Mutations in a nanobody designed against the ribonuclease VapC

The target is the bacterial ribonuclease VapC: MIVLDTNVLSEMMRSRPDPRVIGWLNRQALERLWITSVTVFESRFGIERMAAGRRKSEIDAQYHGVVAEDLRGRVLDLDERAAELAASIGARLQSAGRPIQVNDLLIAGMVSARDATLATRNVRHFDDTGIRTVDPWEG

The starting nanobody, numbered sequentially like the target rather than by an antibody scheme: QVQLQESGGGLVQAGGSLRLSCAASGNITRNLYMGWYRQAPGKEREFVAAIRLSSSTYYADSVKGRFTISRDNAKNTVYLQMNSLKPEDTAVYYCASIRSDYWGQGTQVTVSS

Folding the sequences together gives this model.
């Protein structure tokens, strides 16, 4: 299982995606590609804040195409186990003086609960979480 | 392994049209992207067009508005409709998954002035 964070999803929706990211995505078994409900929130919130118009409608259509058609609705939920693991990770990092943003913490919990790998541009945000990460821009 | 075979190339006058086809031996819906590249004599291979599984399309600036990529998943086939052809479109055209490891043998397109 490979979980795509918001920056990877955003890259898929661009008119000219980075060829390194596209190449990396195409090397993965498509049925193993997921996003989290946190990524759904971040992406939908970004779209909902846009002014009404053609640009908003185009980005909304891209989002729907990626999530419903490309990923076939593969979204991880924040369940009890994921929430417990996020809390454990968060408490450990806070005690070590290295707190992380709550959205990244929830993502780390969901990824950890599934023993998955997170695909992200921001690998350093997750350095101390104990989850596996990969940067699709670096391969 | 997926095998790709291009067809539909040929000689055409400037302003003409051609439709290229790419037949795949494997299920093309297992790939997130399929695409077309081209190589003119003495030049590096360049990106032409790509199509995502959800049918979103991407084009090189040099072909935008003139070329249309499409796919037929039931036939395992990717198409490139080339309109308003110019002499600078002369090249061998390759169908590919976006990974550079899997290319067809190519089809020659020649556009005369």
């Amino acid at each position: 299982m490979i979980v795509l964070d918001t920056n990877v999803l955003s890259e898929m929706m661009r008119s000219r995606p980075d060829p390194r990211v596209i190449g990396w995505l195409n090397r993965q078994a498509l049925e193993r590609l997921w996003i989290t409900s946190v990524t759904v929130f971040e992406s939908r919130f970004g779209i909902e804040r846009m002014a009404a118009g053609r640009r908003k409608s185009e980005i909304d259509a891209q989002y729907h195409g990626v999530v419903a058609e490309d990923l076939r609705g593969r979204v991880l939920d924040l369940d009890e186990r994921a929430a417990e693991l996020a809390a454990s990770i968060g408490a450990r990092l806070q005690s070590a003086g290295r707190p992380i943003q709550v959205n990244d913490l929830l993502i780390a919990g969901m990824v950890s609960a599934r023993d998955a790998t997170l695909a992200t541009r921001n690998v350093r945000h997750f350095d101390d979480t104990g989850i596996r990460t990969v940067d699709p821009w670096e391969g | 392994q997926v095998q790709l075979q291009e067809s539909g190339g040929g000689l055409v006058q400037a302003g003409g049209s051609l439709r290229l086809s790419c037949a795949a031996s494997g299920n093309i819906t297992r790939n997130l992207y399929m695409g077309w590249y081209r190589q003119a004599p003495g030049k590096e291979r360049e990106f032409v067009a790509a199509i995502r599984l959800s049918s979103s399309t991407y084009y090189a600036d040099s072909v935008k508005g003139r070329f249309t990529i499409s796919r037929d998943n039931a036939k395992n086939t990717v198409y490139l409709q080339m309109n308003s052809l110019k002499p600078e479109d002369t090249a061998v055209y390759y169908c590919a998954s976006i990974r550079s490891d899997y290319w067809g043998q190519g089809t020659q397109v020649t556009v005369s002035s």

All structures and binding outcomes here are computed predictions, and none comes from an experiment.

Q: How does I98L, in the binder's CDR3, compare with the starting design?

A: It is predicted to bind about equally well. I98 only grazes the target's N26, and leucine rests against that residue more fully. The two side chains are hydrophobic and of equal size, and the change in shape seems to matter little here. The starting design remains the incumbent, the best so far.

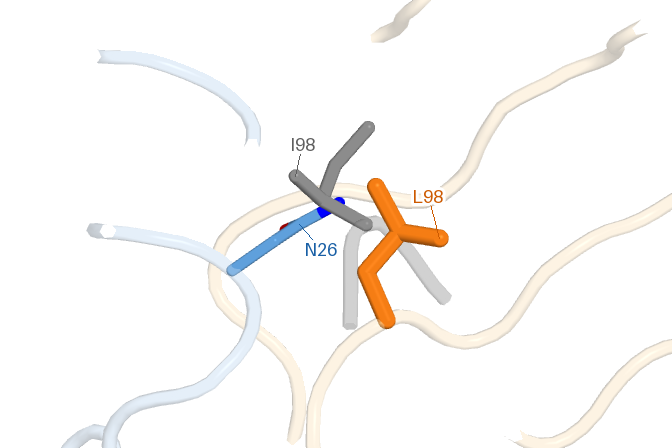
I98L beside the target's N26, with the old binder laid onto the new pose, the old side chain gray, the new one orange and the target blue. Each close-up shows one of several predicted models, with close polar atoms joined by dashes; some don't hold up in repeat predictions, and the text doesn't count them.

Q: What does R99G do at the next position in CDR3?

A: It makes a far better predicted binder. R99 lies against the target's R27, pairing two positive side chains, whereas G99 hydrogen-bonds to R27 through its backbone. The binder's S97 and the backbone of I98 also gain hydrogen bonds to the target's N26, although binder L32 loses contact with target L25. Removing the charge and bulk probably lets the loop settle against this helix. R99G becomes the incumbent.

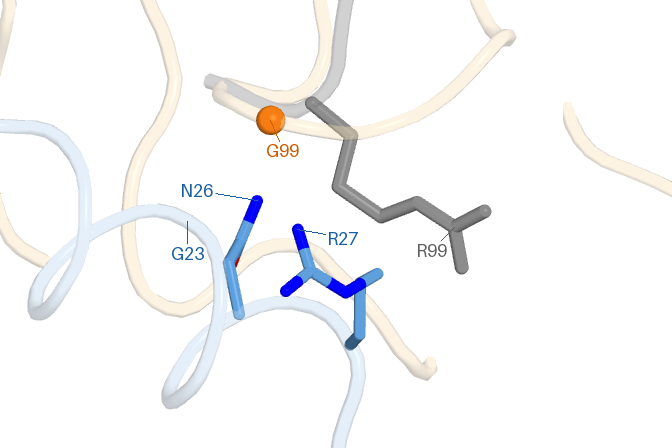
R99G with the target's G23, N26 and R27.

Q: With G99 in place, how does I98K fare in CDR3?

A: This design is predicted to bind worse. In the incumbent, I98 leans on the target's I22 and forms a backbone hydrogen bond to N26. Lysine keeps neither interaction and simply lies against N26, while binder S97 loses its bond to that residue. Binder L32 gains contact with the target's M12 and L25, but evidently not enough to compensate. A hydrophobic side chain seems the better partner for I22, and I98 stays.

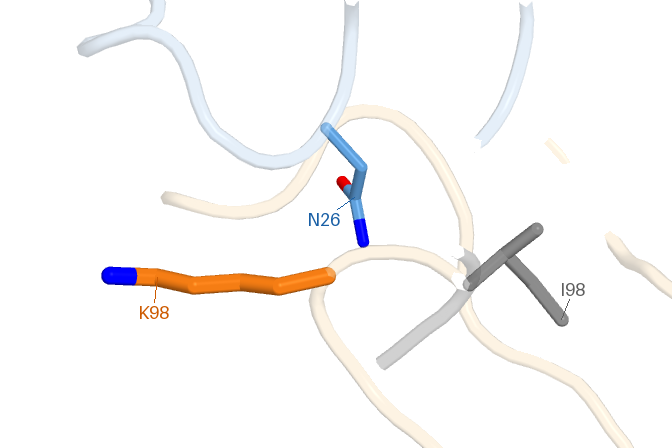
I98K beside the target's N26, with the old binder laid onto the new pose.

Q: What follows from L32F in CDR1?

A: The result is a far poorer predicted binder. L32 sits against the target's L30 and D70, and its backbone hydrogen-bonds to N26. With phenylalanine the complex cannot be modelled reliably, so there are no trustworthy new contacts to compare. The rigid ring may be too large for a space that suits leucine. The incumbent keeps L32.

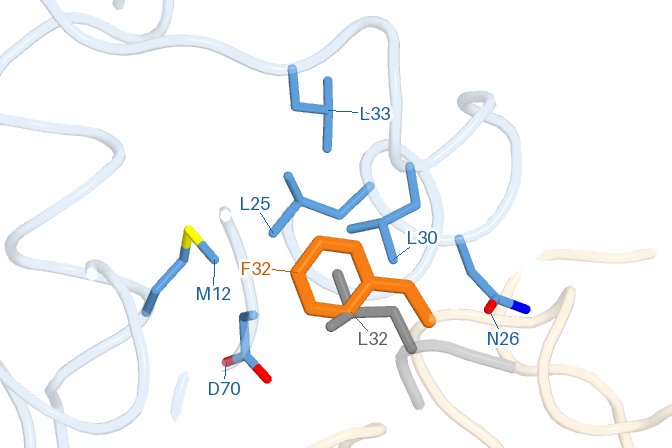
L32F among the target's M12, L25, N26, L30, L33 and D70.

Q: How does the design respond to R52S in CDR2?

A: It is predicted to bind far worse. R52 lies along the target's D70 and forms a salt bridge with it, while hydrogen-bonding to Q62 and the backbone of M12. Serine manages only a faint contact with D70. It lacks both the reach and the positive charge that tie these parts of the target together, which probably accounts for the loss. R52 is retained.

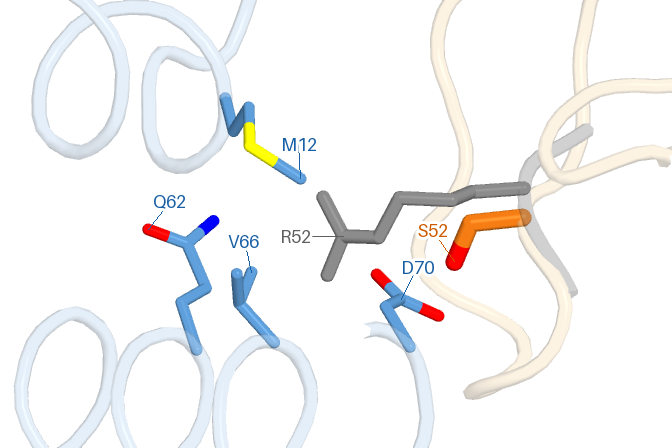
R52S with the target's M12, Q62, V66 and D70.

Q: What is the effect of N31F in CDR1?

A: This design is a better predicted binder. Asparagine and phenylalanine both just brush the target's N26, so the contacts do not explain the gain. An effect on the shape of the loop is possible, but nothing here demonstrates it. The mutation is carried forward, and the incumbent is now R99G+N31F.

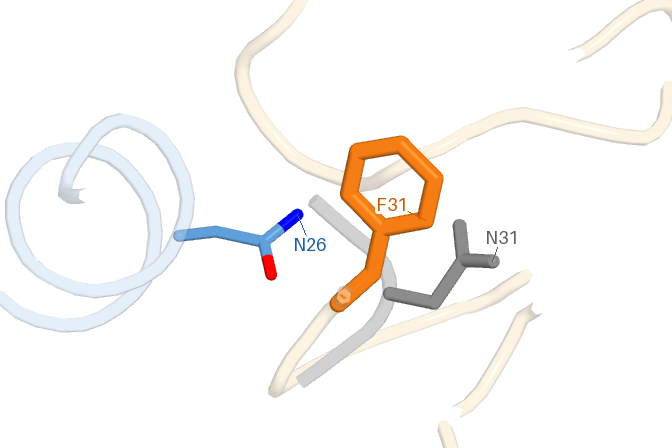
N31F beside the target's N26.

Q: Where does S54K, in CDR2, leave the design?

A: Far worse predicted binding results. S54 nestles against the target's G65 and E69, and hydrogen-bonds to D70 through both its side chain and its backbone. Lysine makes only marginal contact with E69 and D70, and the bond from binder S97 to target N26 disappears. A positive charge might seem suited to these acidic residues, but the long chain apparently cannot fit where serine does. The incumbent is unchanged.

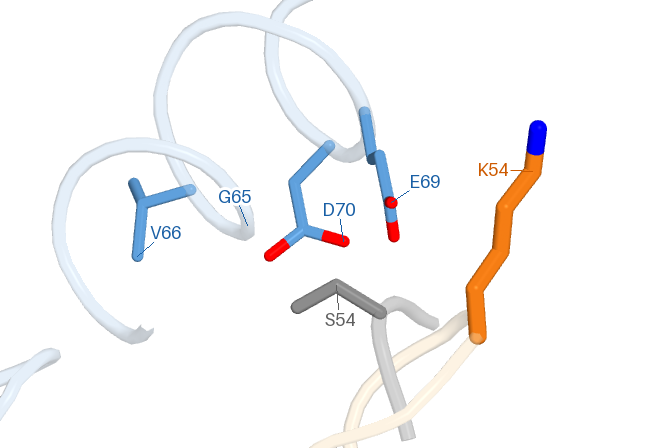
S54K with the target's G65, V66, E69 and D70.

Q: What happens with Y33N in CDR1?

A: The design becomes a far poorer predicted binder. Y33 spreads across the target's I22, L25 and N26, with a backbone hydrogen bond to N26. The asparagine version yields no dependable model of the complex. A small polar side chain presumably cannot cover this largely hydrophobic patch as tyrosine does. Y33 stays.

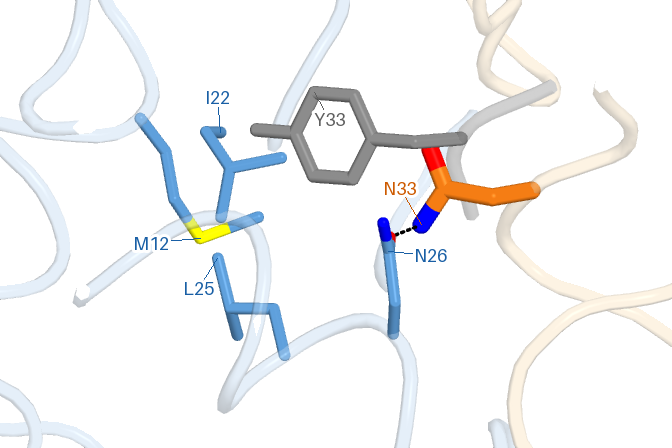
Y33N with the target's M12, I22, L25 and N26.

Q: How does Y33H fare at the same position?

A: It is predicted to bind far worse than the incumbent. Histidine keeps the contact with the target's I22 and the backbone bond to N26, and picks up P17, but no longer rests on L25 or N26. Elsewhere, the binder's F47 and Y58 come against target R16, while R52 loses its bond to target Q62 and its close fit against D70, and S54 loses its side-chain bond to D70. These changes suggest that the smaller, more polar ring lets the binder shift and loosens the hold of CDR2. Tyrosine is kept.

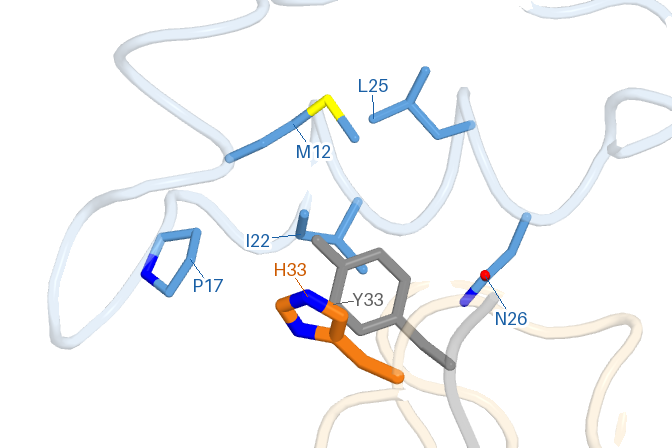
Y33H with the target's M12, P17, I22, L25 and N26.

Q: What does S56G do in CDR2?

A: Predicted binding gets worse. S56 hydrogen-bonds to the target's Q62, whereas glycine, having no hydroxyl, scarcely reaches it. The missing bond is the simplest explanation, though added flexibility in the loop could contribute. The incumbent keeps S56.

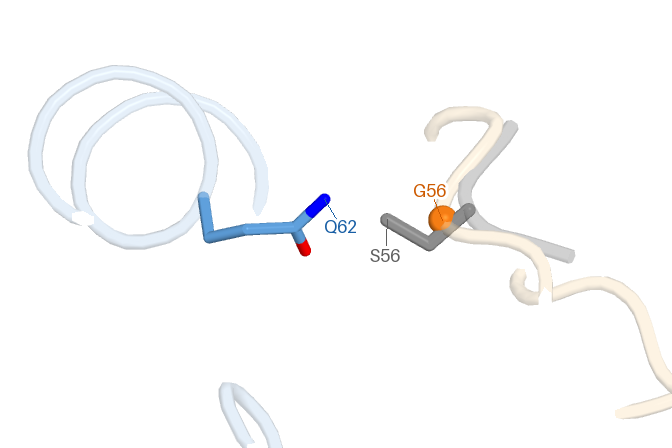
S56G beside the target's Q62.

Q: And Y58N, farther along CDR2?

A: This is a poorer predicted binder. Y58 hydrogen-bonds to the backbone of the target's M12 and lies over S15 and P17. Asparagine still meets P17, but bonds to the backbone of R14 and S15 instead. The new bonds apparently do not make up for the ring's broad surface and its reach to M12, so Y58 remains.

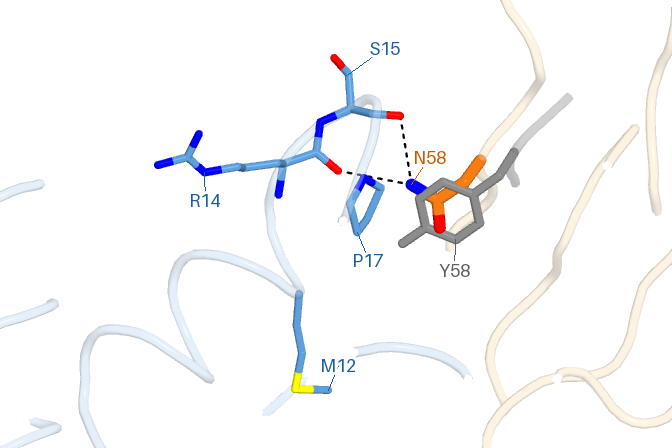
Y58N with the target's M12, R14, S15 and P17.

Q: How does L53V, in CDR2, compare with the incumbent?

A: It is predicted to bind worse. L53 rests against the target's D70, while valine only skims L30, E69 and D70. Both side chains are hydrophobic, so the likely difference is that valine, shorter and branched closer to the backbone, fills the space less well. L53 is retained.

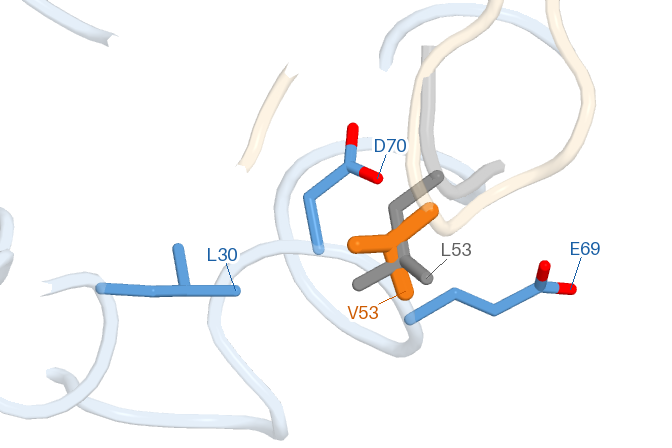
L53V with the target's L30, E69 and D70.

Q: What comes of S54R in CDR2?

A: The mutation gives a poorer predicted binder. Arginine lies against the target's E69 and forms a salt bridge with it, but gives up serine's fit against G65 and its hydrogen bonds to D70. Binder S97 again loses its bond to target N26. The salt bridge may be why the setback is smaller than with lysine, yet it does not seem to replace what serine provides. The incumbent stands.

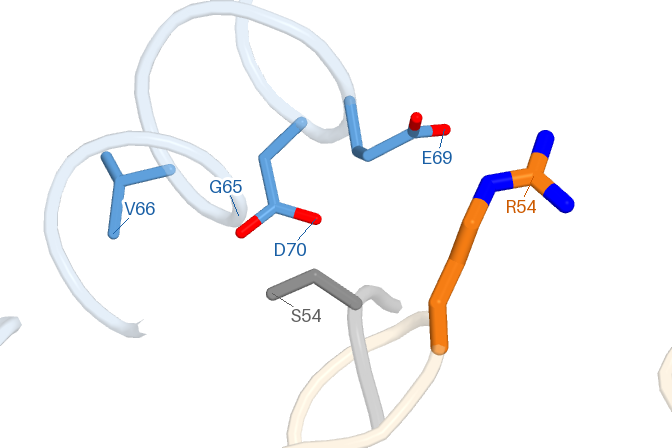
S54R with the target's G65, V66, E69 and D70.

Q: What about the uncharged S54Q at that position?

A: This design is predicted to bind far worse. Glutamine has only slight contact with the target's E69 and D70, serine's bonds to D70 are gone, and so is the bond from binder S97 to target N26. Lysine, arginine and glutamine are all longer than serine and all lose these bonds, which points to size more than charge as the difficulty. S54 stays.

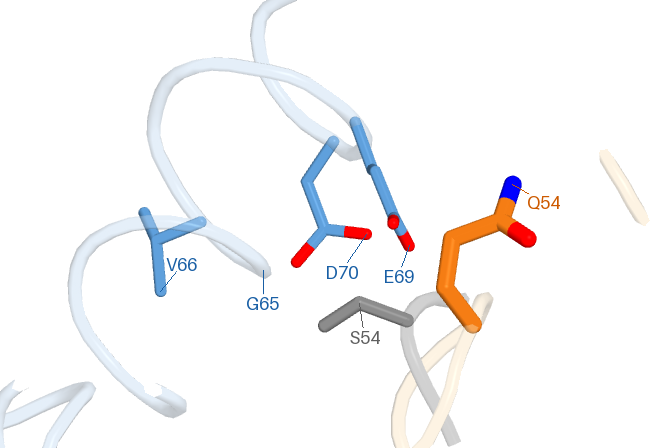
S54Q with the target's G65, V66, E69 and D70.

Q: What is the effect of T29S in CDR1?

A: It is neither a better nor a poorer predicted binder to any clear degree. T29 makes glancing contact with the target's L30 and R72, and serine does so only with L30. At the rim of the interface, threonine's methyl group appears to contribute little. The incumbent keeps T29.

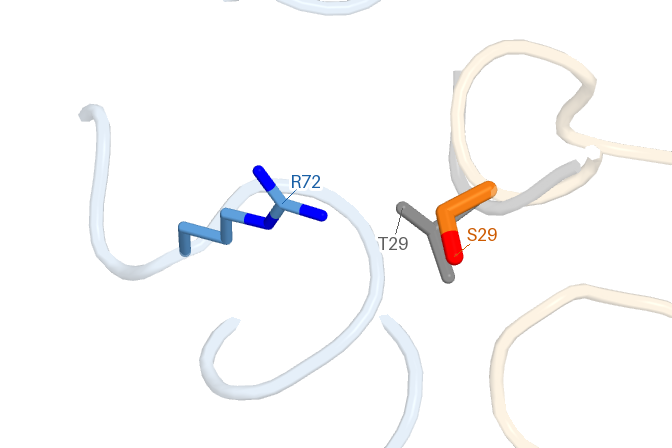
T29S beside the target's R72.

The best design overall is R99G+N31F, a far better predicted binder than the starting nanobody, with an interface modelled at moderate confidence: QVQLQESGGGLVQAGGSLRLSCAASGNITRFLYMGWYRQAPGKEREFVAAIRLSSSTYYADSVKGRFTISRDNAKNTVYLQMNSLKPEDTAVYYCASIGSDYWGQGTQVTVSS

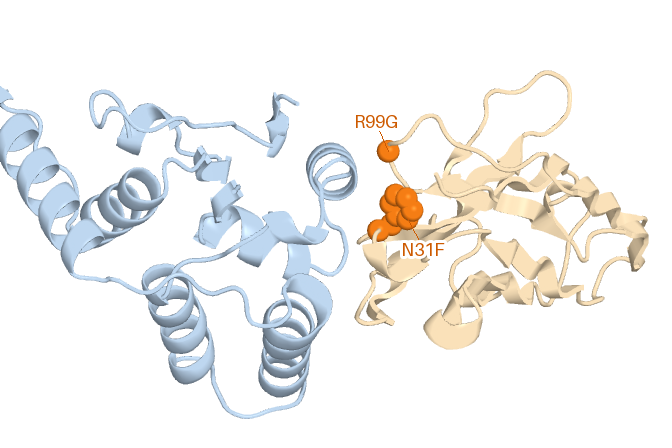
The whole final complex, with the target pale blue, the binder pale orange and the side chains that differ from the start as orange spheres.

Along the target's helix from I22 to L30, the predictions favor hydrophobic cover combined with hydrogen bonds to N26. In the binder, that means a large tyrosine ring at 33, leucine rather than phenylalanine at 32, S97 to bond with N26, and a hydrophobic residue such as isoleucine at 98. Glycine at 99 is strongly preferred to an arginine facing the target's R27. Phenylalanine is favored over asparagine at 31, for reasons the contacts leave open.

Around the target's Q62, E69 and D70, the predictions favor a precisely fitted CDR2: a long, positive arginine at 52, a leucine that reaches D70 at 53, and small hydroxyl-bearing serines at 54 and 56. Tyrosine at 58 extends the interface to the target's M12, S15 and P17. In the framework, D61 forms a salt bridge with the target's R16 and K64 puts a like charge near it, but neither position was varied.

The changes to avoid, by these predictions, are shrinking the binder's side chains at 33, 52, 53, 56 or 58, enlarging those at 32 or 54, and placing a positive charge at 98 or 99. Even a new salt bridge or hydrogen bond can accompany worse predicted binding when it comes at the cost of a close existing fit.